# Shaping an antibody against a nucleotidyltransferase domain

Our target, a nucleotidyltransferase domain-containing protein from a Spirochaetaceae bacterium: MNWTAEDTREVAQRRLKKEAVRAAALEQRRSAAHEHAAKLAQEIGAADTTVRRIWGFGSVFDRRLRFREGSDIDLAVEGGSIVAWKMSQQSDWKIDWVELEEQDDSMLRSVQSAGVVLYER

Our starting antibody Fv: VH: QVQLQQPGAELVRPGASVKLSCKASGYTSTLRLVNWFKQRPDQGLEWIGRINTLLDVIHYNQKFKDKAILTVDRSSSTAYMQLSSLTSEDSAVYYCTRRGGESSTKEYYEYWGQGTSVTVSS VL: DVVMTQTPLSLPVSLGDQASISCRSSQTYVDSNGDIYLHWYLQKPGQSPKLLIYKVSNRASGVPDRFSGSGSGTDFTLKISRVEAEDLGVYFCSQYEPYLLTFGGGTKLEIK

In silico complex, binder last:
């Protein structure tokens, strides 16, 4: 069976469309994660008065990073208590909860430069 | 490299108060989060509380909220714990800790003070 | 509240013996990466605790390979294959989760 230039082009076009559908689904999931994290951060900040600030960071909030279907929601938190922590763990999403005061200066600068403030008291 | 300096011993009378110091020194001498622990002979380490020296936020173990007061002097990089209304039950070694350095993850307490032995004696 | 229960409370040994110390947590925290922040410390007389094993089974820098940690679920074990005099002291397990650090009551390893 001889492949034509048209056959080769059709296969390539179907592959590109399949990849576009996957990319759109991943972007929809990233947007849902972002919206969930923002709502969760506001609820946590309201419930735990020791929370000063919550940052979103990582692939959900930094478009330069690769977002995958299994990606965590990364939250960096100034202050907080076990109340805030337990609230975050009730989420259906995988939450990577980072106590910002425990991190080195490199991590701190990264969050401050590329993170998104989701809650501030 | 980071050292947490605590006085070695304090002898105090029942009913008095004592203020224990924990001074940071070294390259990363800025205190961030300081934990305090109590250790009585043949007993485990009891967490007393932690102070966030950047935000002046303090969390106490409920058992110690009427016993201990945590403060900080940022200009001297020194954390303090004041223990009040001392009884023989307060006789213990008290440690301060700060996480950081090679194990700057939250699963380590690599920077321990040497401990202050408090003896409450009439 | 998390309770860390160690057994035995006292473990008399002869030098060269194998020693085994157990730690049970009432609740085990497993983070989003699957990590368990269960650690072992040795406190020698007159000294502050020193890290031996972190995250169940990883030896800290400078810790001899005669020390090993294992466990899963709520049950964890520290083993010393050949006890040396420098190993004597009180061993503590601990568990970290955000904002909460809990220590076991300790196991005293001493000469019989």

The site combines an acidic stretch, including Glu99, Glu101, Glu102 and Asp105, with the aromatic Trp85 and Trp97 and a loop from Gly79 to Ser81. Antibody residues carry a VH or VL label, and all others belong to the target. Numbering is sequential along each chain.

Every structure and binding outcome we discuss is computed, and none is measured. Each variant is built on the incumbent, the best design so far, and compared with it.

## 1. VL Tyr99Lys

We begin in CDR-L3, where VL Tyr99 rests against Gly80, Ser81, Ile82, Trp85, Trp97 and Glu99, and hydrogen-bonds to Trp97 and the Gly79 backbone. With lysine here, the predicted interface is far less stable.

The variant has no reliable pose, so we cannot read its contacts. A flexible, charged chain is probably a poor substitute for a ring in this partly nonpolar pocket.

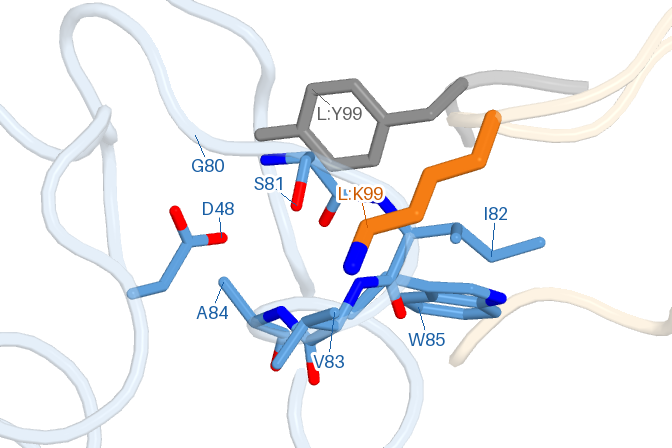
VL Tyr99Lys laid onto the earlier pose, with the old side chain gray, the new one orange, and target residues, including Gly80 to Trp85, blue. The close-ups each come from a single predicted structure, whose polar contacts are dashed; the discussion ignores those that don't recur across predictions.

## 2. VL Tyr99Asn

Next, asparagine replaces that same tyrosine between the loop and the tryptophans. This variant is predicted to bind more weakly than the incumbent.

The pose shifts. Asparagine hydrogen-bonds to the Gly79 and Gly80 backbones but provides none of the ring's packing, and VH Arg50 loses its salt bridge to Glu99. Polar contacts alone apparently cannot compensate.

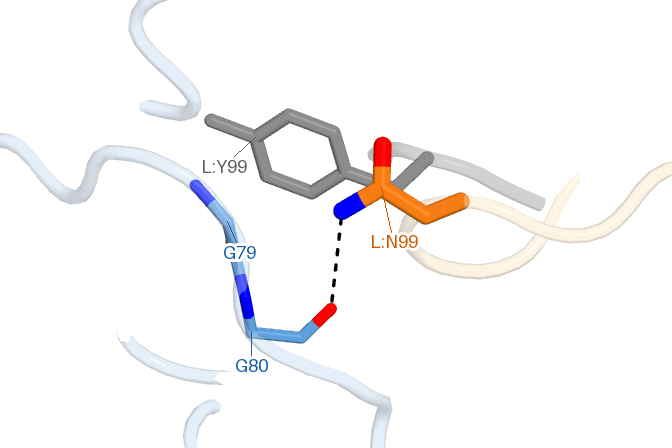
VL Tyr99Asn beside Gly79 and Gly80, with the old binder laid onto the new pose.

## 3. VL Tyr96Leu

Also in CDR-L3, VL Tyr96 hydrogen-bonds to Glu99. Changing it to leucine makes no real difference to modelled binding, and the incumbent stays.

Leucine finds no lasting contact, which suggests that the tyrosine's hydrogen bond contributes little.

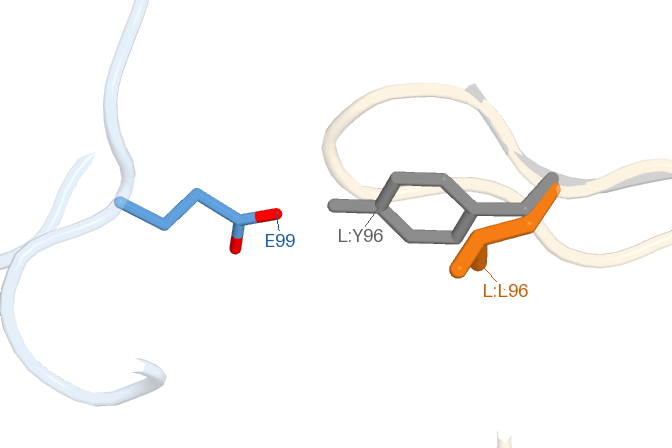
VL Tyr96Leu beside Glu99.

## 4. VL Tyr99Ser

Now we put serine in place of VL Tyr99, the ring against Trp85 and Trp97. The prediction is a large setback.

No dependable pose emerges. Serine has a hydroxyl too, but is presumably too short to fill the pocket.

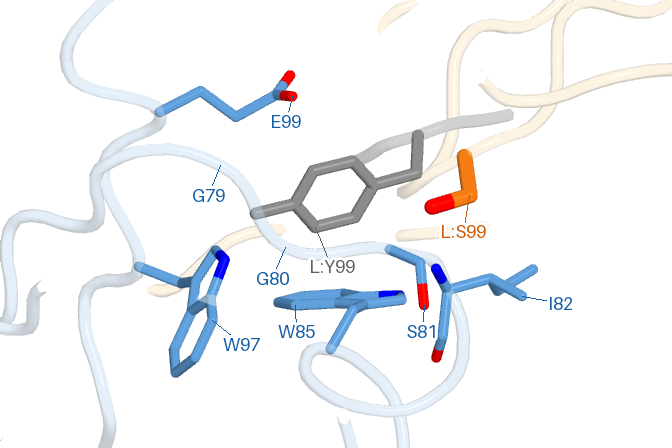
VL Tyr99Ser laid onto the earlier pose, among Gly79 to Ile82, Trp85, Trp97 and Glu99.

## 5. VH Leu54Lys

In CDR-H2, VH Leu54 has no consistent contact with the target. We evaluate lysine, and the computed call is favorable, giving us a new incumbent.

Lysine forms a salt bridge with Asp105 and lies against Leu108. It plausibly suits this spot because it offers both a charged tip and a hydrocarbon stem. The pose also shifts, rearranging neighboring contacts, so the gain may not be entirely local.

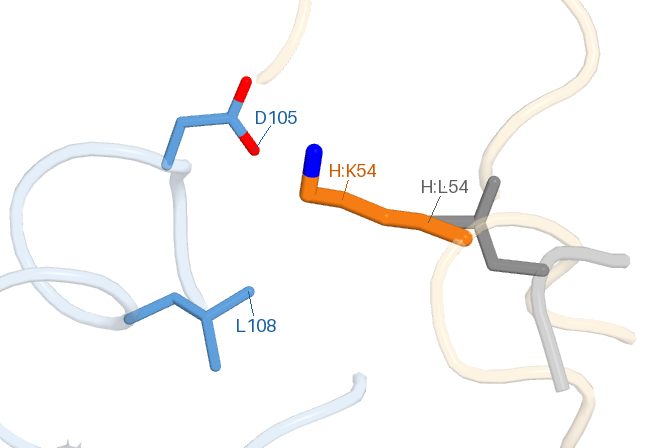
VH Leu54Lys with Asp105 and Leu108, the old binder laid onto the new pose.

## 6. VL Tyr96Lys

We return to VL Tyr96 and its hydrogen bond to Glu99, this time with lysine. The modelled interface is more stable, and we carry this mutation forward too.

The hydrogen bond becomes a salt bridge, although VL Pro98 loses contact with Trp97. Since tyrosine and leucine fare alike here, positive charge is the likely advantage.

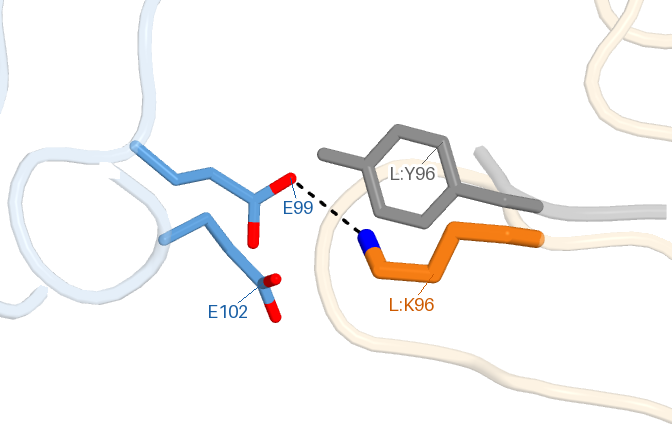
VL Tyr96Lys near Glu99 and Glu102.

## 7. VL Lys96His

Histidine now replaces the lysine paired with Glu99. This variant is expected to bind much more weakly than the incumbent.

Histidine, shorter and mostly uncharged at neutral pH, makes no persistent contact. Losing the salt bridge probably matters, though the contacts do not fully explain so large a drop.

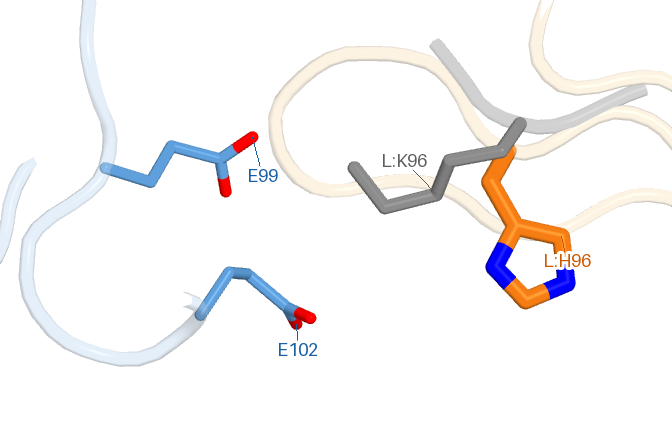
VL Lys96His near Glu99 and Glu102.

## 8. VH Glu102Thr

In CDR-H3, VH Glu102 sits close to the similarly charged Asp104. Threonine here leaves predicted binding about the same, so we retain glutamate.

Threonine only grazes Asp104. The repulsion it removes may have been mild to begin with.

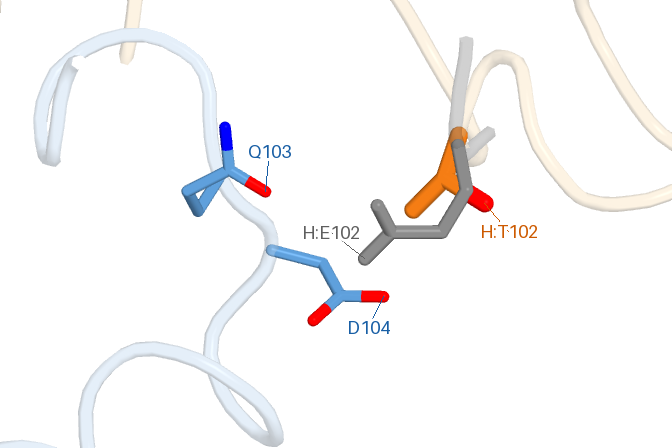
VH Glu102Thr near Gln103 and Asp104.

## 9. VH Gly101Pro

Its neighbor, VH Gly101, makes no regular target contact. Substituting proline is a neutral change in the prediction, and the incumbent stands.

Proline does settle against Gln103 and Asp104, but touching these polar residues seems to add little.

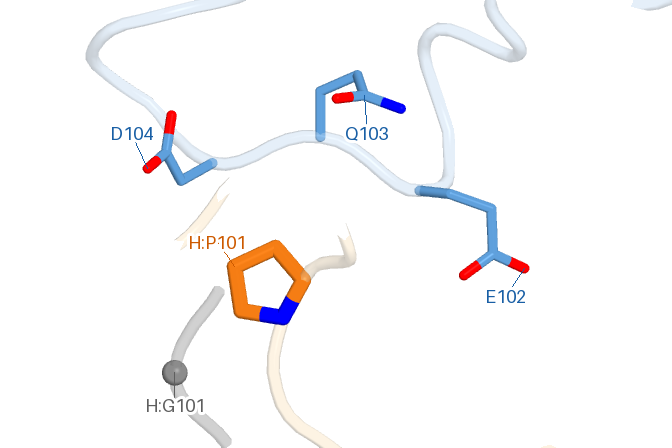
VH Gly101Pro near the target's Glu102, Gln103 and Asp104, with the old binder laid onto the new pose.

## 10. VH Asp56Trp

Back in CDR-H2, VH Asp56 hydrogen-bonds to Arg52 through its own backbone. For tryptophan, the computed call is neutral, and we keep aspartate.

The backbone bond survives, and the ring adds no contact of its own. Side-chain identity appears to matter little here.

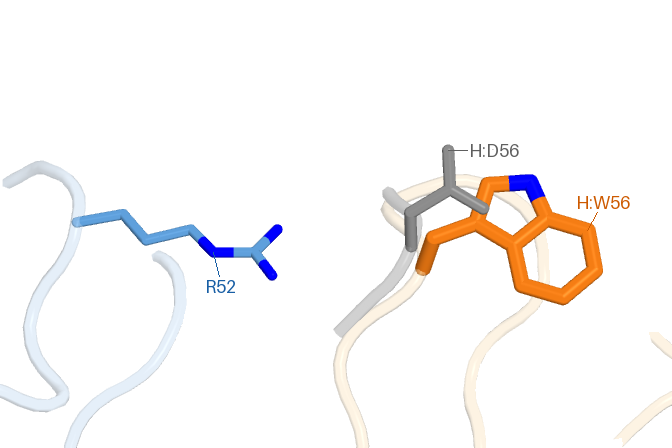
VH Asp56Trp beside Arg52.

## 11. VL Tyr29Trp

In CDR-L1, VL Tyr29 leans on Trp85. With tryptophan in its place, the modelled interface is about as stable as before, so tyrosine stays.

The larger ring meets the same partner, and either aromatic seems sufficient.

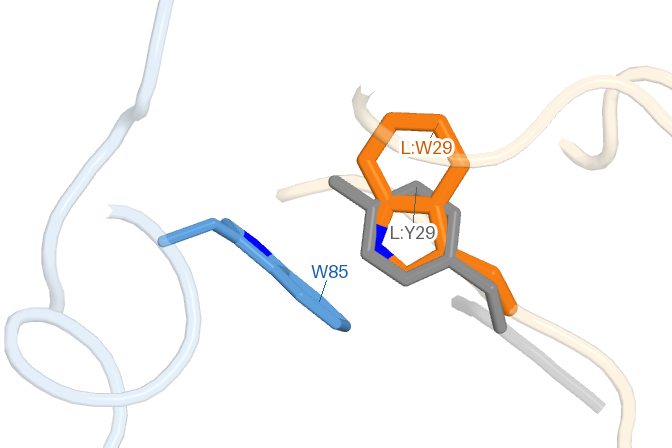
VL Tyr29Trp against Trp85.

## 12. VH Arg50Lys

In the incumbent, VH Arg50 of CDR-H2 forms salt bridges with Glu99, Glu101 and Glu102. The lysine variant is predicted to bind about as strongly, and we leave arginine in place.

Lysine keeps the bridges to Glu99 and Glu102, while VH His59 gains a hydrogen bond to Glu101. Preserving the charge probably preserves most of the benefit.

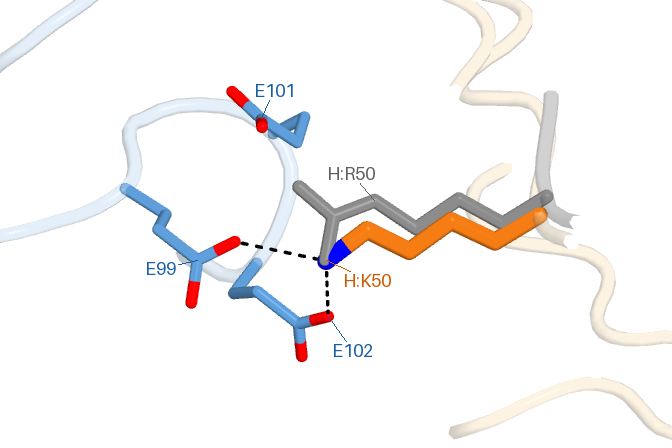
VH Arg50Lys among Glu99, Glu101 and Glu102.

## 13. VH Arg99Lys

We try the same exchange in CDR-H3, where VH Arg99 pairs with the target's Glu102. Expected binding is essentially unchanged, as is our incumbent.

Lysine maintains the salt bridge, so either positive side chain appears to serve.

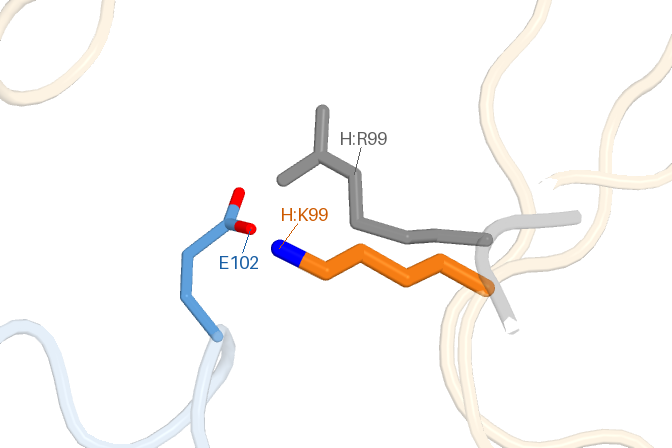
VH Arg99Lys beside the target's Glu102.

## 14. VL Glu97Ile

In CDR-L3, VL Glu97 only brushes Trp85 and Glu99. Isoleucine brings a predicted improvement, and this variant becomes the incumbent.

Isoleucine packs against Trp85, and VL Pro98 regains its contact with Trp97. A nonpolar side chain likely suits the tryptophan's face, and removing a negative charge near Glu99 may also help.

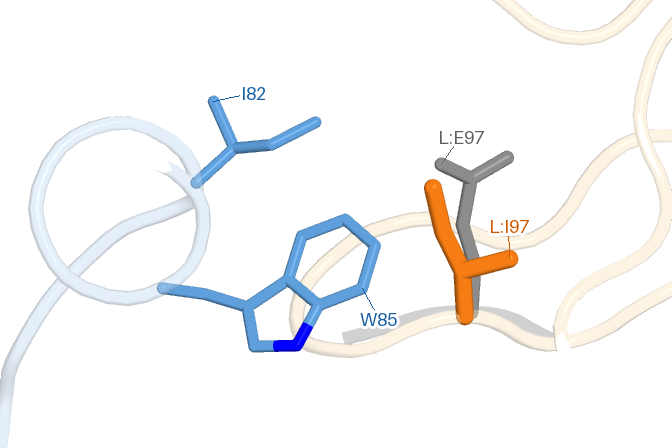
VL Glu97Ile near Ile82 and Trp85.

## 15. VL Tyr99Phe

Phenylalanine removes just the hydroxyl from VL Tyr99, which fills its pocket and hydrogen-bonds to Trp97 and the Gly79 backbone. The computed call is unfavorable, so we keep tyrosine.

The ring still packs, and the backbone still bonds to Glu99, but the hydrogen bonds to Gly79 and Trp97 disappear. Together with the other substitutions here, this suggests that the pocket needs both ring and hydroxyl.

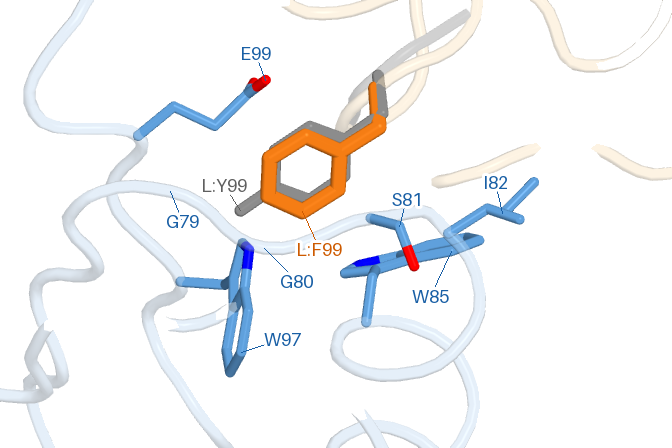
VL Tyr99Phe among Gly79 to Ile82, Trp85, Trp97 and Glu99.

## What this target wants

Our best design is variant 14, which carries VH Leu54Lys, VL Tyr96Lys and VL Glu97Ile. It is predicted to bind far better than the start, with a confidently modelled interface.

Its sequence: VH: QVQLQQPGAELVRPGASVKLSCKASGYTSTLRLVNWFKQRPDQGLEWIGRINTKLDVIHYNQKFKDKAILTVDRSSSTAYMQLSSLTSEDSAVYYCTRRGGESSTKEYYEYWGQGTSVTVSS VL: DVVMTQTPLSLPVSLGDQASISCRSSQTYVDSNGDIYLHWYLQKPGQSPKLLIYKVSNRASGVPDRFSGSGSGTDFTLKISRVEAEDLGVYFCSQKIPYLLTFGGGTKLEIK

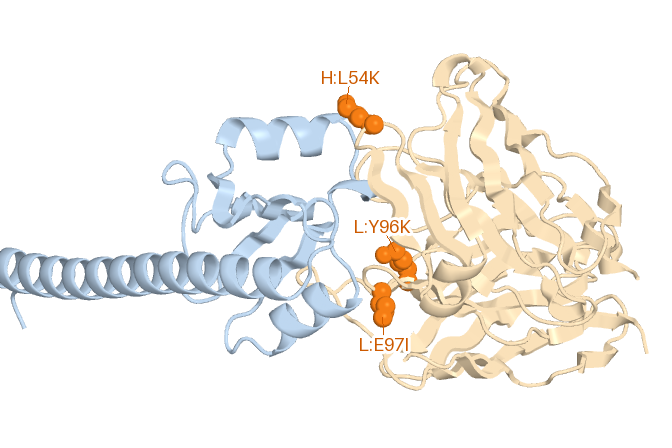
The final complex, with the target pale blue, the antibody pale orange, and side chains that differ from the start as orange spheres.

The predictions favor tyrosine at VL 99, with its ring against the tryptophans and its hydroxyl bonded in the pocket. Around it they favor nonpolar packing on Trp85, from isoleucine at VL 97, the existing VL Pro98, and tyrosine or tryptophan at VL 29.

Along the acidic stretch, they favor long, positive side chains: lysine at VL 96 for Glu99, lysine at VH 54 for Asp105, and arginine or lysine at VH 50 and VH 99 for the glutamates. The mutations tried at VH 56, 101 and 102 offer no predicted gain.

They argue against replacing VL Tyr99, even with phenylalanine, against giving up the charge at VL 96, and against leaving an acidic side chain at VL 97.